# Mutational analysis of a minibinder against a bacterial deaminase

The target was diaminohydroxyphosphoribosylaminopyrimidine deaminase from Lactobacillaceae.

Target sequence: MDDLTMMQVAVAAAEKAAPKENWTNPRVGAVIVKNGAVLATGYHHQFGQAHAEVDAMQQVDNPADLNNATMYVTLEPCAHVGKVGACADAIVAAGISRVVVGQGDPNPLVHGQGIRKLRAAGIIVDVLNQPVSEKLNPGFHHFFETGQPYVMLKVAQSADGFITKAVGLCYGRS

Starting minibinder sequence: QEYWDFVGKLEREEGDIDRYYYLYRRGDEYSIELVIEDYAEETEEQRIIPVNVLPGMTIEEIVRQVQ

Co-folded model of the target and the binder:
Amino acid sequence: MDDLTMMQVAVAAAEKAAPKENWTNPRVGAVIVKNGAVLATGYHHQFGQAHAEVDAMQQVDNPADLNNATMYVTLEPCAHVGKVGACADAIVAAGISRVVVGQGDPNPLVHGQGIRKLRAAGIIVDVLNQPVSEKLNPGFHHFFETGQPYVMLKVAQSADGFITKAVGLCYGRS
Amino acid sequence: QEYWDFVGKLEREEGDIDRYYYLYRRGDEYSIELVIEDYAEETEEQRIIPVNVLPGMTIEEIVRQVQ
């Protein structure tokens, strides 16, 4: 089973979510594979609901099948401990042995934190460095990659991501 | 490349707005990732804010720099 092909399945899962029109709430997709078969797909359905990784794990009929499975995810799993725990912690607890990451988190403070956490737990992590999350979430990646000023924030506040103002400063040109 | 180390967090809930302050350190530099979850607008926003940390400061004192 080809990693790039499975990553495109994860992208397709992410595309079930409505496109984000600003730099918030990135679309993420996940696929769980074991013994050459897709066990489940998941995506982040909407604000406040499970992340793609957890959604995919919840779709697996027998949780024991997660043991030694491979997960494909479009964006680096979060390492932050929220109320219930980070996606990286859930992946470790499930017994998943390999994670294939489409693209690292563009946020410089957290970039690499999820990957490091998974590897520290003995999980094999391969990073494809494909622009899969970038294509799913252009506003999210642009914001962090360019360090765009508040002028771009005012432009990105438009619901569709259209440039609403170019008042003397044409920031937002990457 | 030197990664940022997680130091601590503070969470505040006011009405429909949840704020999560994650403090990171890299060498002598400190920064906060502020994650704002707006349940009325159903958005999640992230900000990166450099902060000054002196010995003995609590995370509450540090977060006051961020407003």

All structures and binding effects described here were predicted by computation, and none was measured experimentally.

1. The E37L mutation replaced binder Glu37, a strand 3 residue lying against target Phe47. In predicted binding, the mutant looked no different from the starting sequence, which remained the working design. The pose shifted, but leucine still met Phe47, suggesting that either side chain's aliphatic carbons could serve this ring.

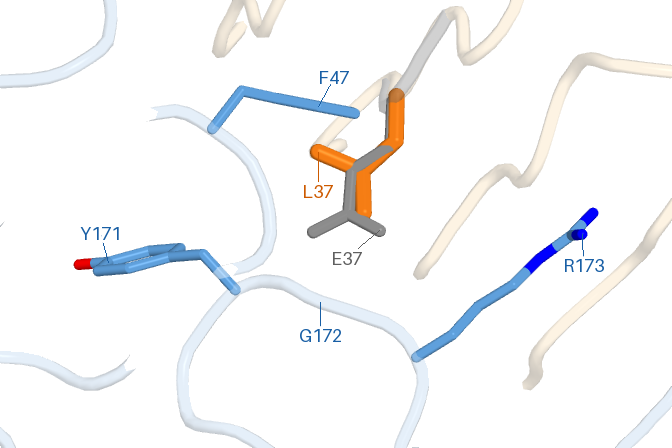
E37L near target Phe47 and Tyr171, with the old binder laid onto the new pose (old side chain gray, new orange, target residues blue). These views use one predicted model apiece and draw its polar contacts as dashes; the discussion ignores those that don't recur across predictions.

2. W4Y altered binder Trp4, a loop residue that rested on target Leu109 and formed a backbone hydrogen bond with Gln113. Benchmarked against the working design, the variant ranked about equally for predicted binding and was not kept. Tyr4 preserved both interactions, reached target Pro108 and added a backbone hydrogen bond with Arg116, while binder Tyr3 met target His111 and Gly112. The added contacts brought no evident benefit.

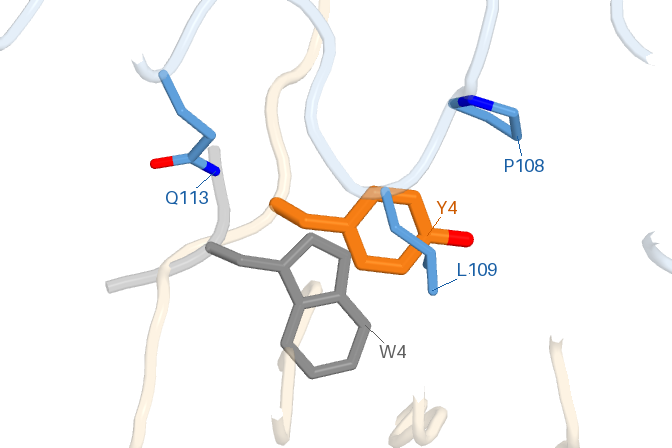
W4Y beside target Pro108, Leu109 and Gln113.

3. W4V and Y39P changed two binder loop residues: Trp4, at target Leu109 and Gln113, and Tyr39, against target Phe47. Bearing these substitutions, the binder was predicted to bind less strongly, and both were discarded. It could not be placed reliably on the target. Lost aromatic surface or a backbone constrained by proline may have been responsible.

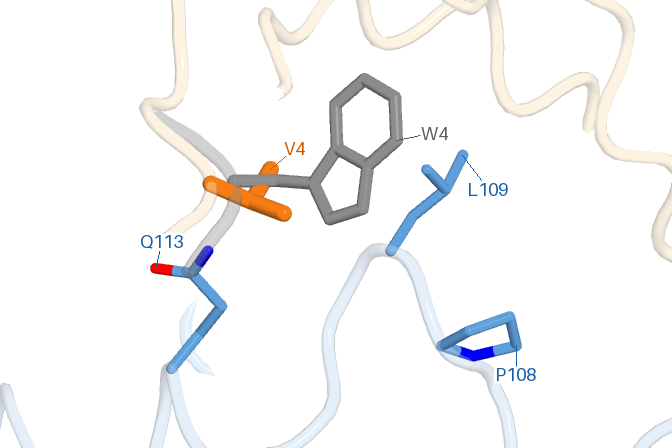
W4V near target Pro108, Leu109 and Gln113, with the variant laid onto the earlier pose.

4. W4Y was paired with E33N. Binder Trp4 contacted target Leu109 and Gln113, while Glu33, on binder strand 3, hydrogen-bonded to target Asn107. When binding was modelled, the pair helped greatly, and this variant became the working design. Asn33 kept the hydrogen bond, the loop contacts of variant 2 reappeared, and binder Tyr24 lost target Val110. Since W4Y alone had been neutral, the gain depended on E33N, possibly in cooperation with Tyr4. A shorter, neutral amide may have been easier to bury beside Asn107 than a carboxylate.

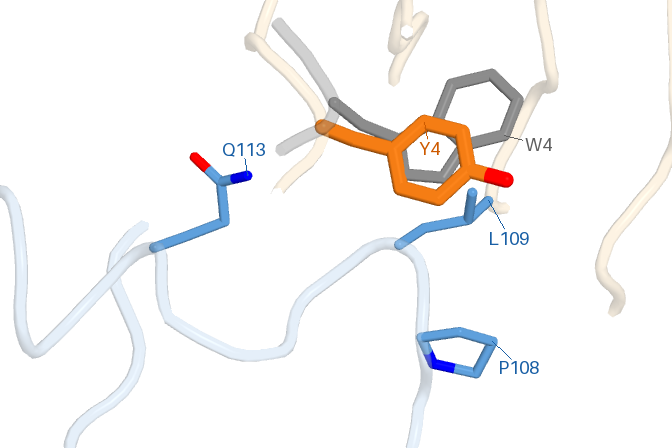
W4Y with target Pro108, Leu109 and Gln113.

5. E45L and Q46R lay on binder strand 4, where Glu45 touched target Thr24, and Gln46 hydrogen-bonded to target Asn107 and rested on Phe144. In silico, affinity declined sharply relative to the working design, which was retained. Leu45 contacted target Thr24 and Tyr171, but Arg46 gave up both of glutamine's partners for a hydrogen bond to the Thr24 backbone. That exchange plausibly hurt, although neither mutation was tested alone.

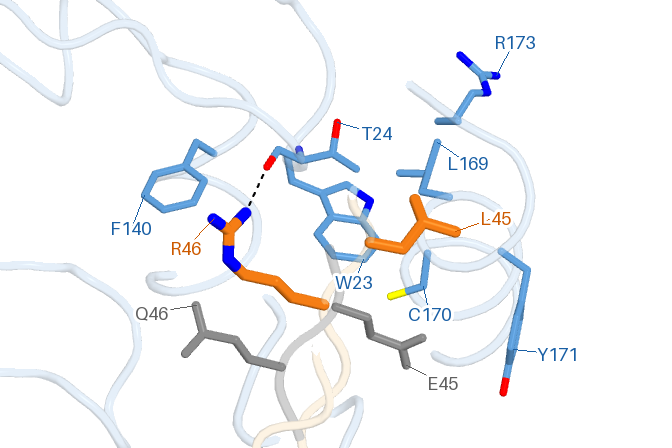
Q46R and E45L among target Trp23, Thr24, Phe140 and Tyr171.

6. F6W and Y24E replaced binder Phe6, on strand 1 against target His80, and binder Tyr24, on strand 2 against target Leu109 and Gln113. With both, the binder was predicted to bind far less tightly, and the pair was dropped. No dependable pose emerged. A charge beside nonpolar Leu109 or crowding at His80 could have contributed.

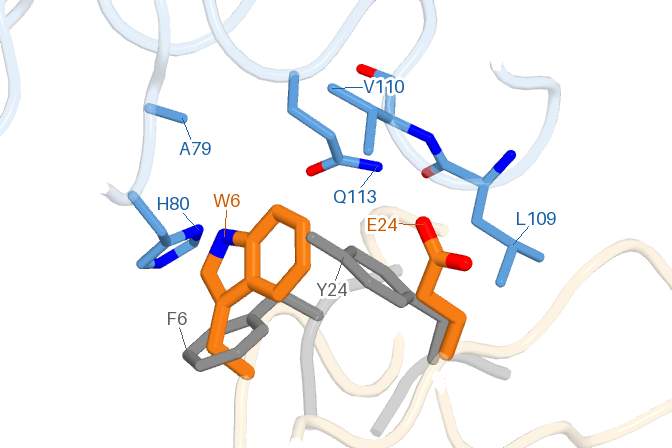
F6W and Y24E near target His80, Leu109 and Gln113, superimposed on the earlier pose.

7. D5F replaced Asp5 of binder strand 1, which formed a salt bridge with target Arg116. In predicted binding, the mutant looked like a large step backward and was set aside. Its placement was uncertain, but phenylalanine cannot pair with arginine's charge, so the salt bridge was probably important.

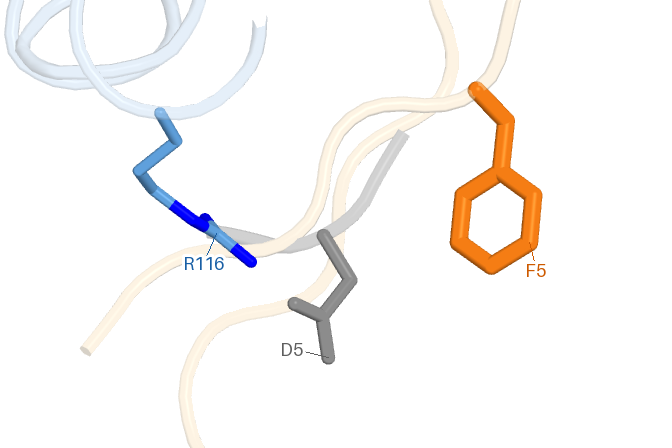
D5F beside target Arg116, superimposed on the earlier pose.

8. D5W and Y39I changed binder Asp5, the partner of target Arg116, and binder Tyr39, then touching target Phe47 and Lys83. Compared with the working design, the variant ranked far lower for predicted binding and was rejected. It lacked a reliable pose. Losing the acid again offered an explanation, though Y39I may have contributed.

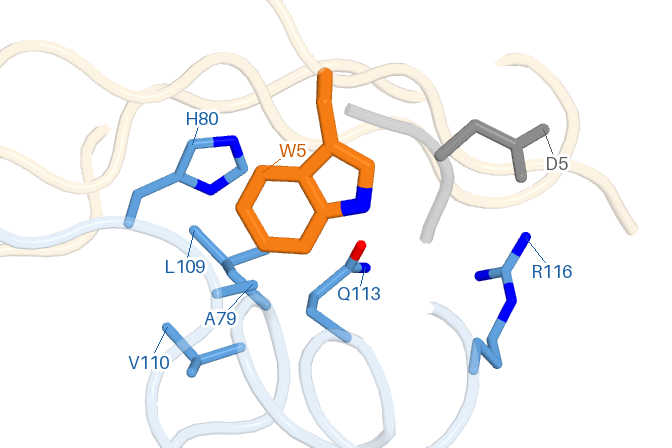
D5W near target His80, Gln113 and Arg116, superimposed on the earlier pose.

9. Y3W enlarged binder loop residue Tyr3, which lay against target His111, Gly112 and Arg116. Bearing this substitution, the binder was predicted to bind more strongly and became the working design. Trp3 kept those contacts and extended to target Ile115, while binder Tyr24 gained packing and a hydrogen bond with target His80. The broader indole ring probably covered more nonpolar surface where the target's loop entered a helix.

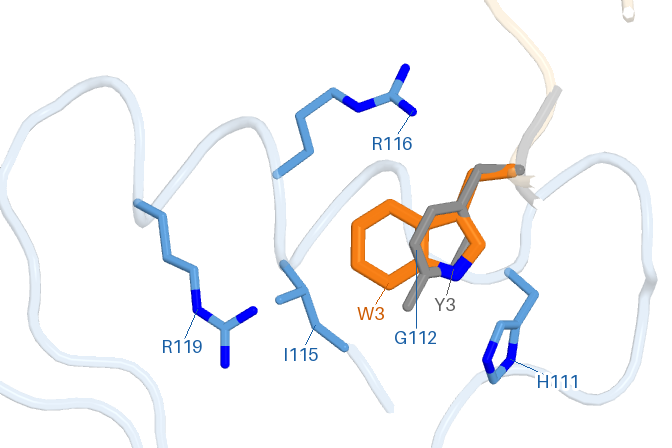
Y3W among target His111, Gly112, Ile115 and Arg116.

10. E13D shortened Glu13, on binder strand 1, which formed a salt bridge with target Lys83. When binding was computed, the mutation neither helped nor hurt appreciably, and it was not adopted. Asp13 scarcely reached Lys83, and binder Tyr24 lost its contacts with target His80. Neither interaction therefore seemed essential.

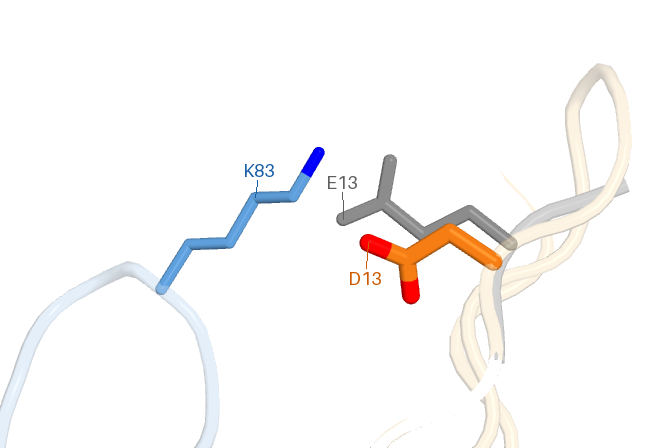
E13D beside target Lys83.

11. D5E and Y24A altered binder Asp5, paired with target Arg116, and binder Tyr24, which contacted target His80, Leu109 and Gln113. In silico, affinity fell far below that of the working design, and neither was kept. Glu5 lost the salt bridge and only grazed Gln113, Ala24 retained just Leu109, and binder Trp3 and Tyr4 also lost contacts. Charge alone may not have sufficed at position 5, but removal of the Tyr24 ring was an equally plausible cause.

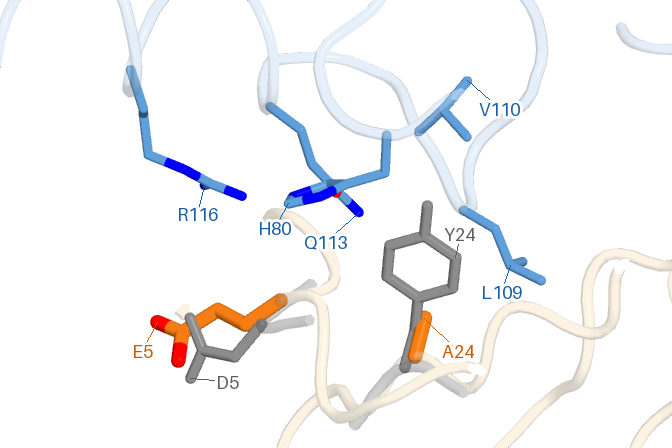
Y24A and D5E near target His80, Leu109, Gln113 and Arg116.

12. I32V trimmed Ile32, on binder strand 3, which made only marginal contact with target Leu109. With it, the modelled binder appeared to bind about as tightly, and the working design stood. Val32 was similarly peripheral, which probably explained the tolerance. Binder Glu42 lost its backbone hydrogen bond with target Asn25 at no evident cost.

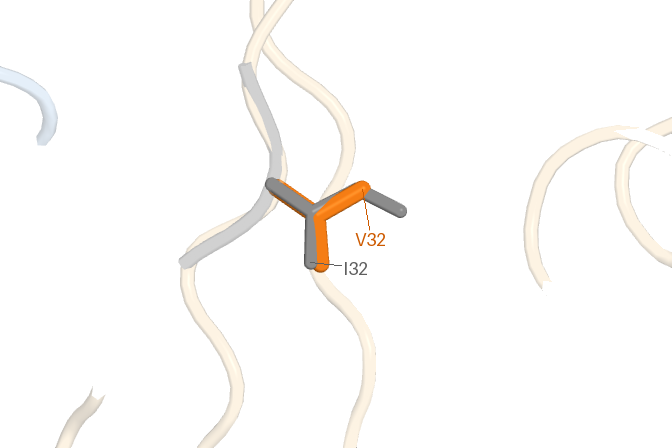
I32V, with no target residue close enough to be drawn.

13. W3Y and F6L reduced binder Trp3, which covered target His111, Gly112, Ile115 and Arg116, and binder Phe6, against target His80. The mutant looked like a step backward in predicted binding and was discarded. In a shifted pose, Tyr3 missed His111 and Ile115, while Leu6 still touched His80. Undoing Y3W could have accounted for the decline, leaving the effect of F6L unresolved.

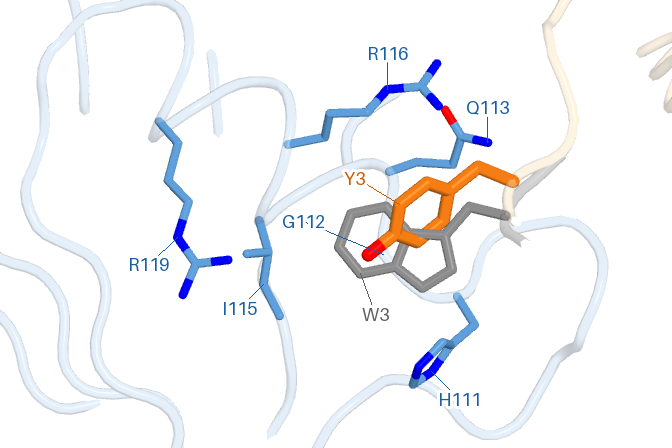
W3Y among target His111, Gly112, Ile115 and Arg116.

14. I32V and E45D shortened binder Ile32 and Glu45, which only brushed target Leu109 and Thr24, respectively. Set against the working design, the variant ranked far lower for predicted binding and was dropped. No trustworthy pose was obtained. Because I32V alone had been neutral, E45D was implicated, alone or in combination. The contacts did not explain this, although aspartate's low preference for strands might have unsettled strand 4.

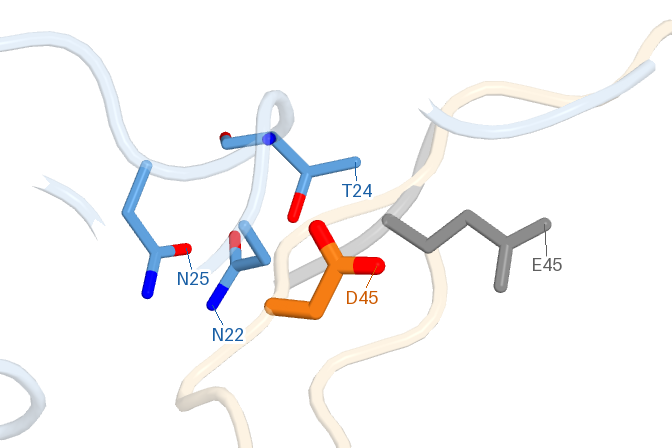
E45D near target Asn22, Thr24 and Asn25, superimposed on the earlier pose.

15. W3K and Y24W replaced binder Trp3, on the target patch around Ile115 and Arg116, and binder Tyr24, at target His80, Leu109 and Gln113. Carrying both, the binder was expected to bind much less strongly, and neither was adopted. The pose shifted, Lys3 lay close to the positive Arg116, and binder Tyr4 and Asp5 lost their bonds to that arginine. Trp24 kept its packing but lacked the His80 hydrogen bond. Charge repulsion was a likely contributor, though it was not isolated.

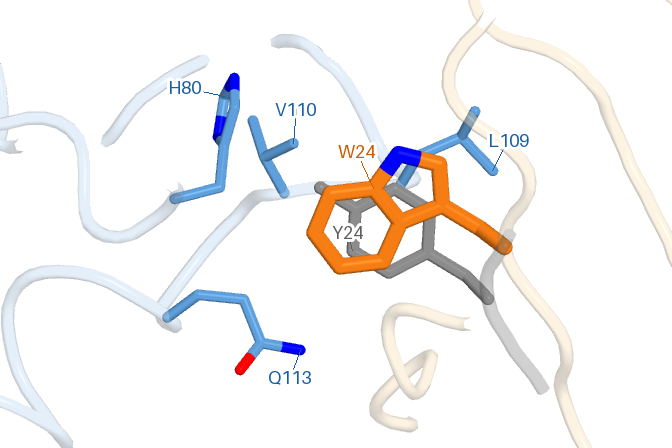
Y24W among target His80, Leu109, Val110 and Gln113.

16. E37M changed binder Glu37, on strand 3 against target Phe47. Evaluated computationally, it left binding essentially unchanged and was not kept. Met37 still lay on Phe47, while binder Glu42 lost its backbone bond with target Asn25. As with leucine, the ring seemed to need no charge at this position.

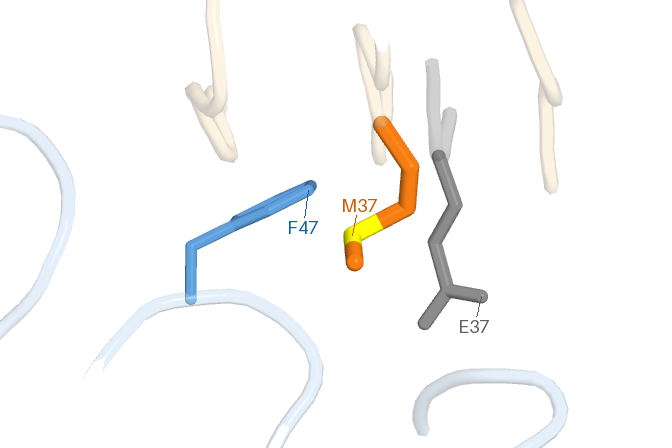
E37M beside target Phe47.

17. W3Y and N33W altered binder Trp3, on the target patch around Ile115, and binder Asn33, hydrogen-bonded to target Asn107. In silico, affinity declined steeply relative to the working design, and the pair was rejected. Tyr3 lost Ile115, and Trp33 traded the hydrogen bond for contact with target Val110. The loss exceeded what undoing Y3W would suggest, so a bulky ring probably suited position 33 poorly.

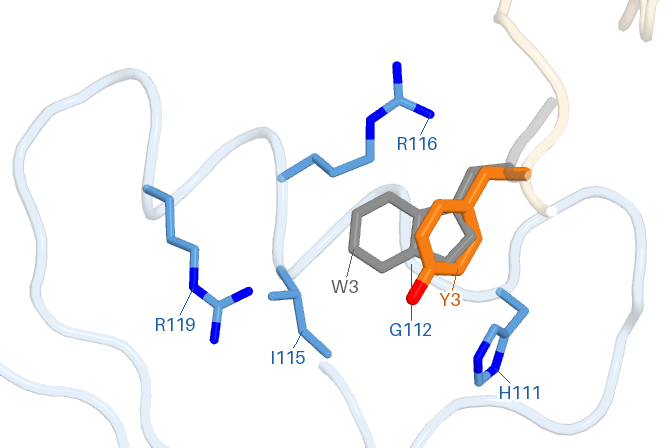
W3Y near target His111, Gly112, Ile115 and Arg116.

The best design overall was variant 9, which carried Y3W, W4Y and E33N. Its interface was modelled with confidence, and its predicted binding far surpassed that of the starting design.

Final sequence: QEWYDFVGKLEREEGDIDRYYYLYRRGDEYSINLVIEDYAEETEEQRIIPVNVLPGMTIEEIVRQVQ

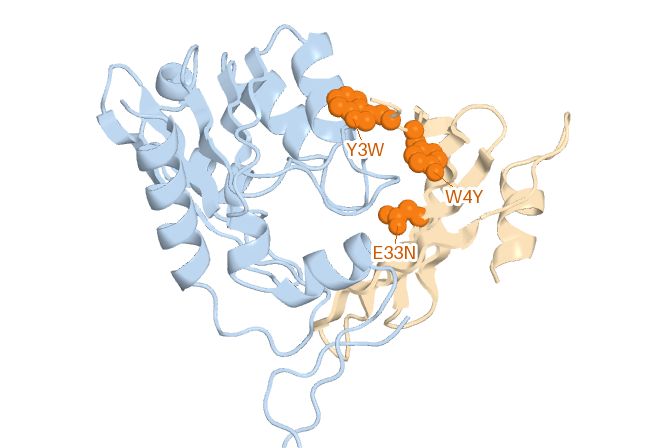
The final complex, with the target pale blue, the binder pale orange and side chains differing from the start as orange spheres.

Against this target, the predictions favored tryptophan at binder position 3, reaching target Ile115, aspartate at position 5, paired with target Arg116, and a small neutral amide at position 33, facing target Asn107. Tyrosine and tryptophan served comparably at position 4, over target Leu109, although only tyrosine was tested with Asn33. Evidence from paired mutations also supported keeping binder Tyr24, between target His80 and Leu109, binder Gln46, at target Asn107 and Phe144, and its strand neighbor Glu45. Binder positions 13, 32 and 37 tolerated the single mutations tried but gained nothing. The predictions disfavored an aromatic replacement for Asp5 and, less certainly, positive charge near target Arg116, bulk at position 33, loss of the ring at position 24 and aspartate at position 45.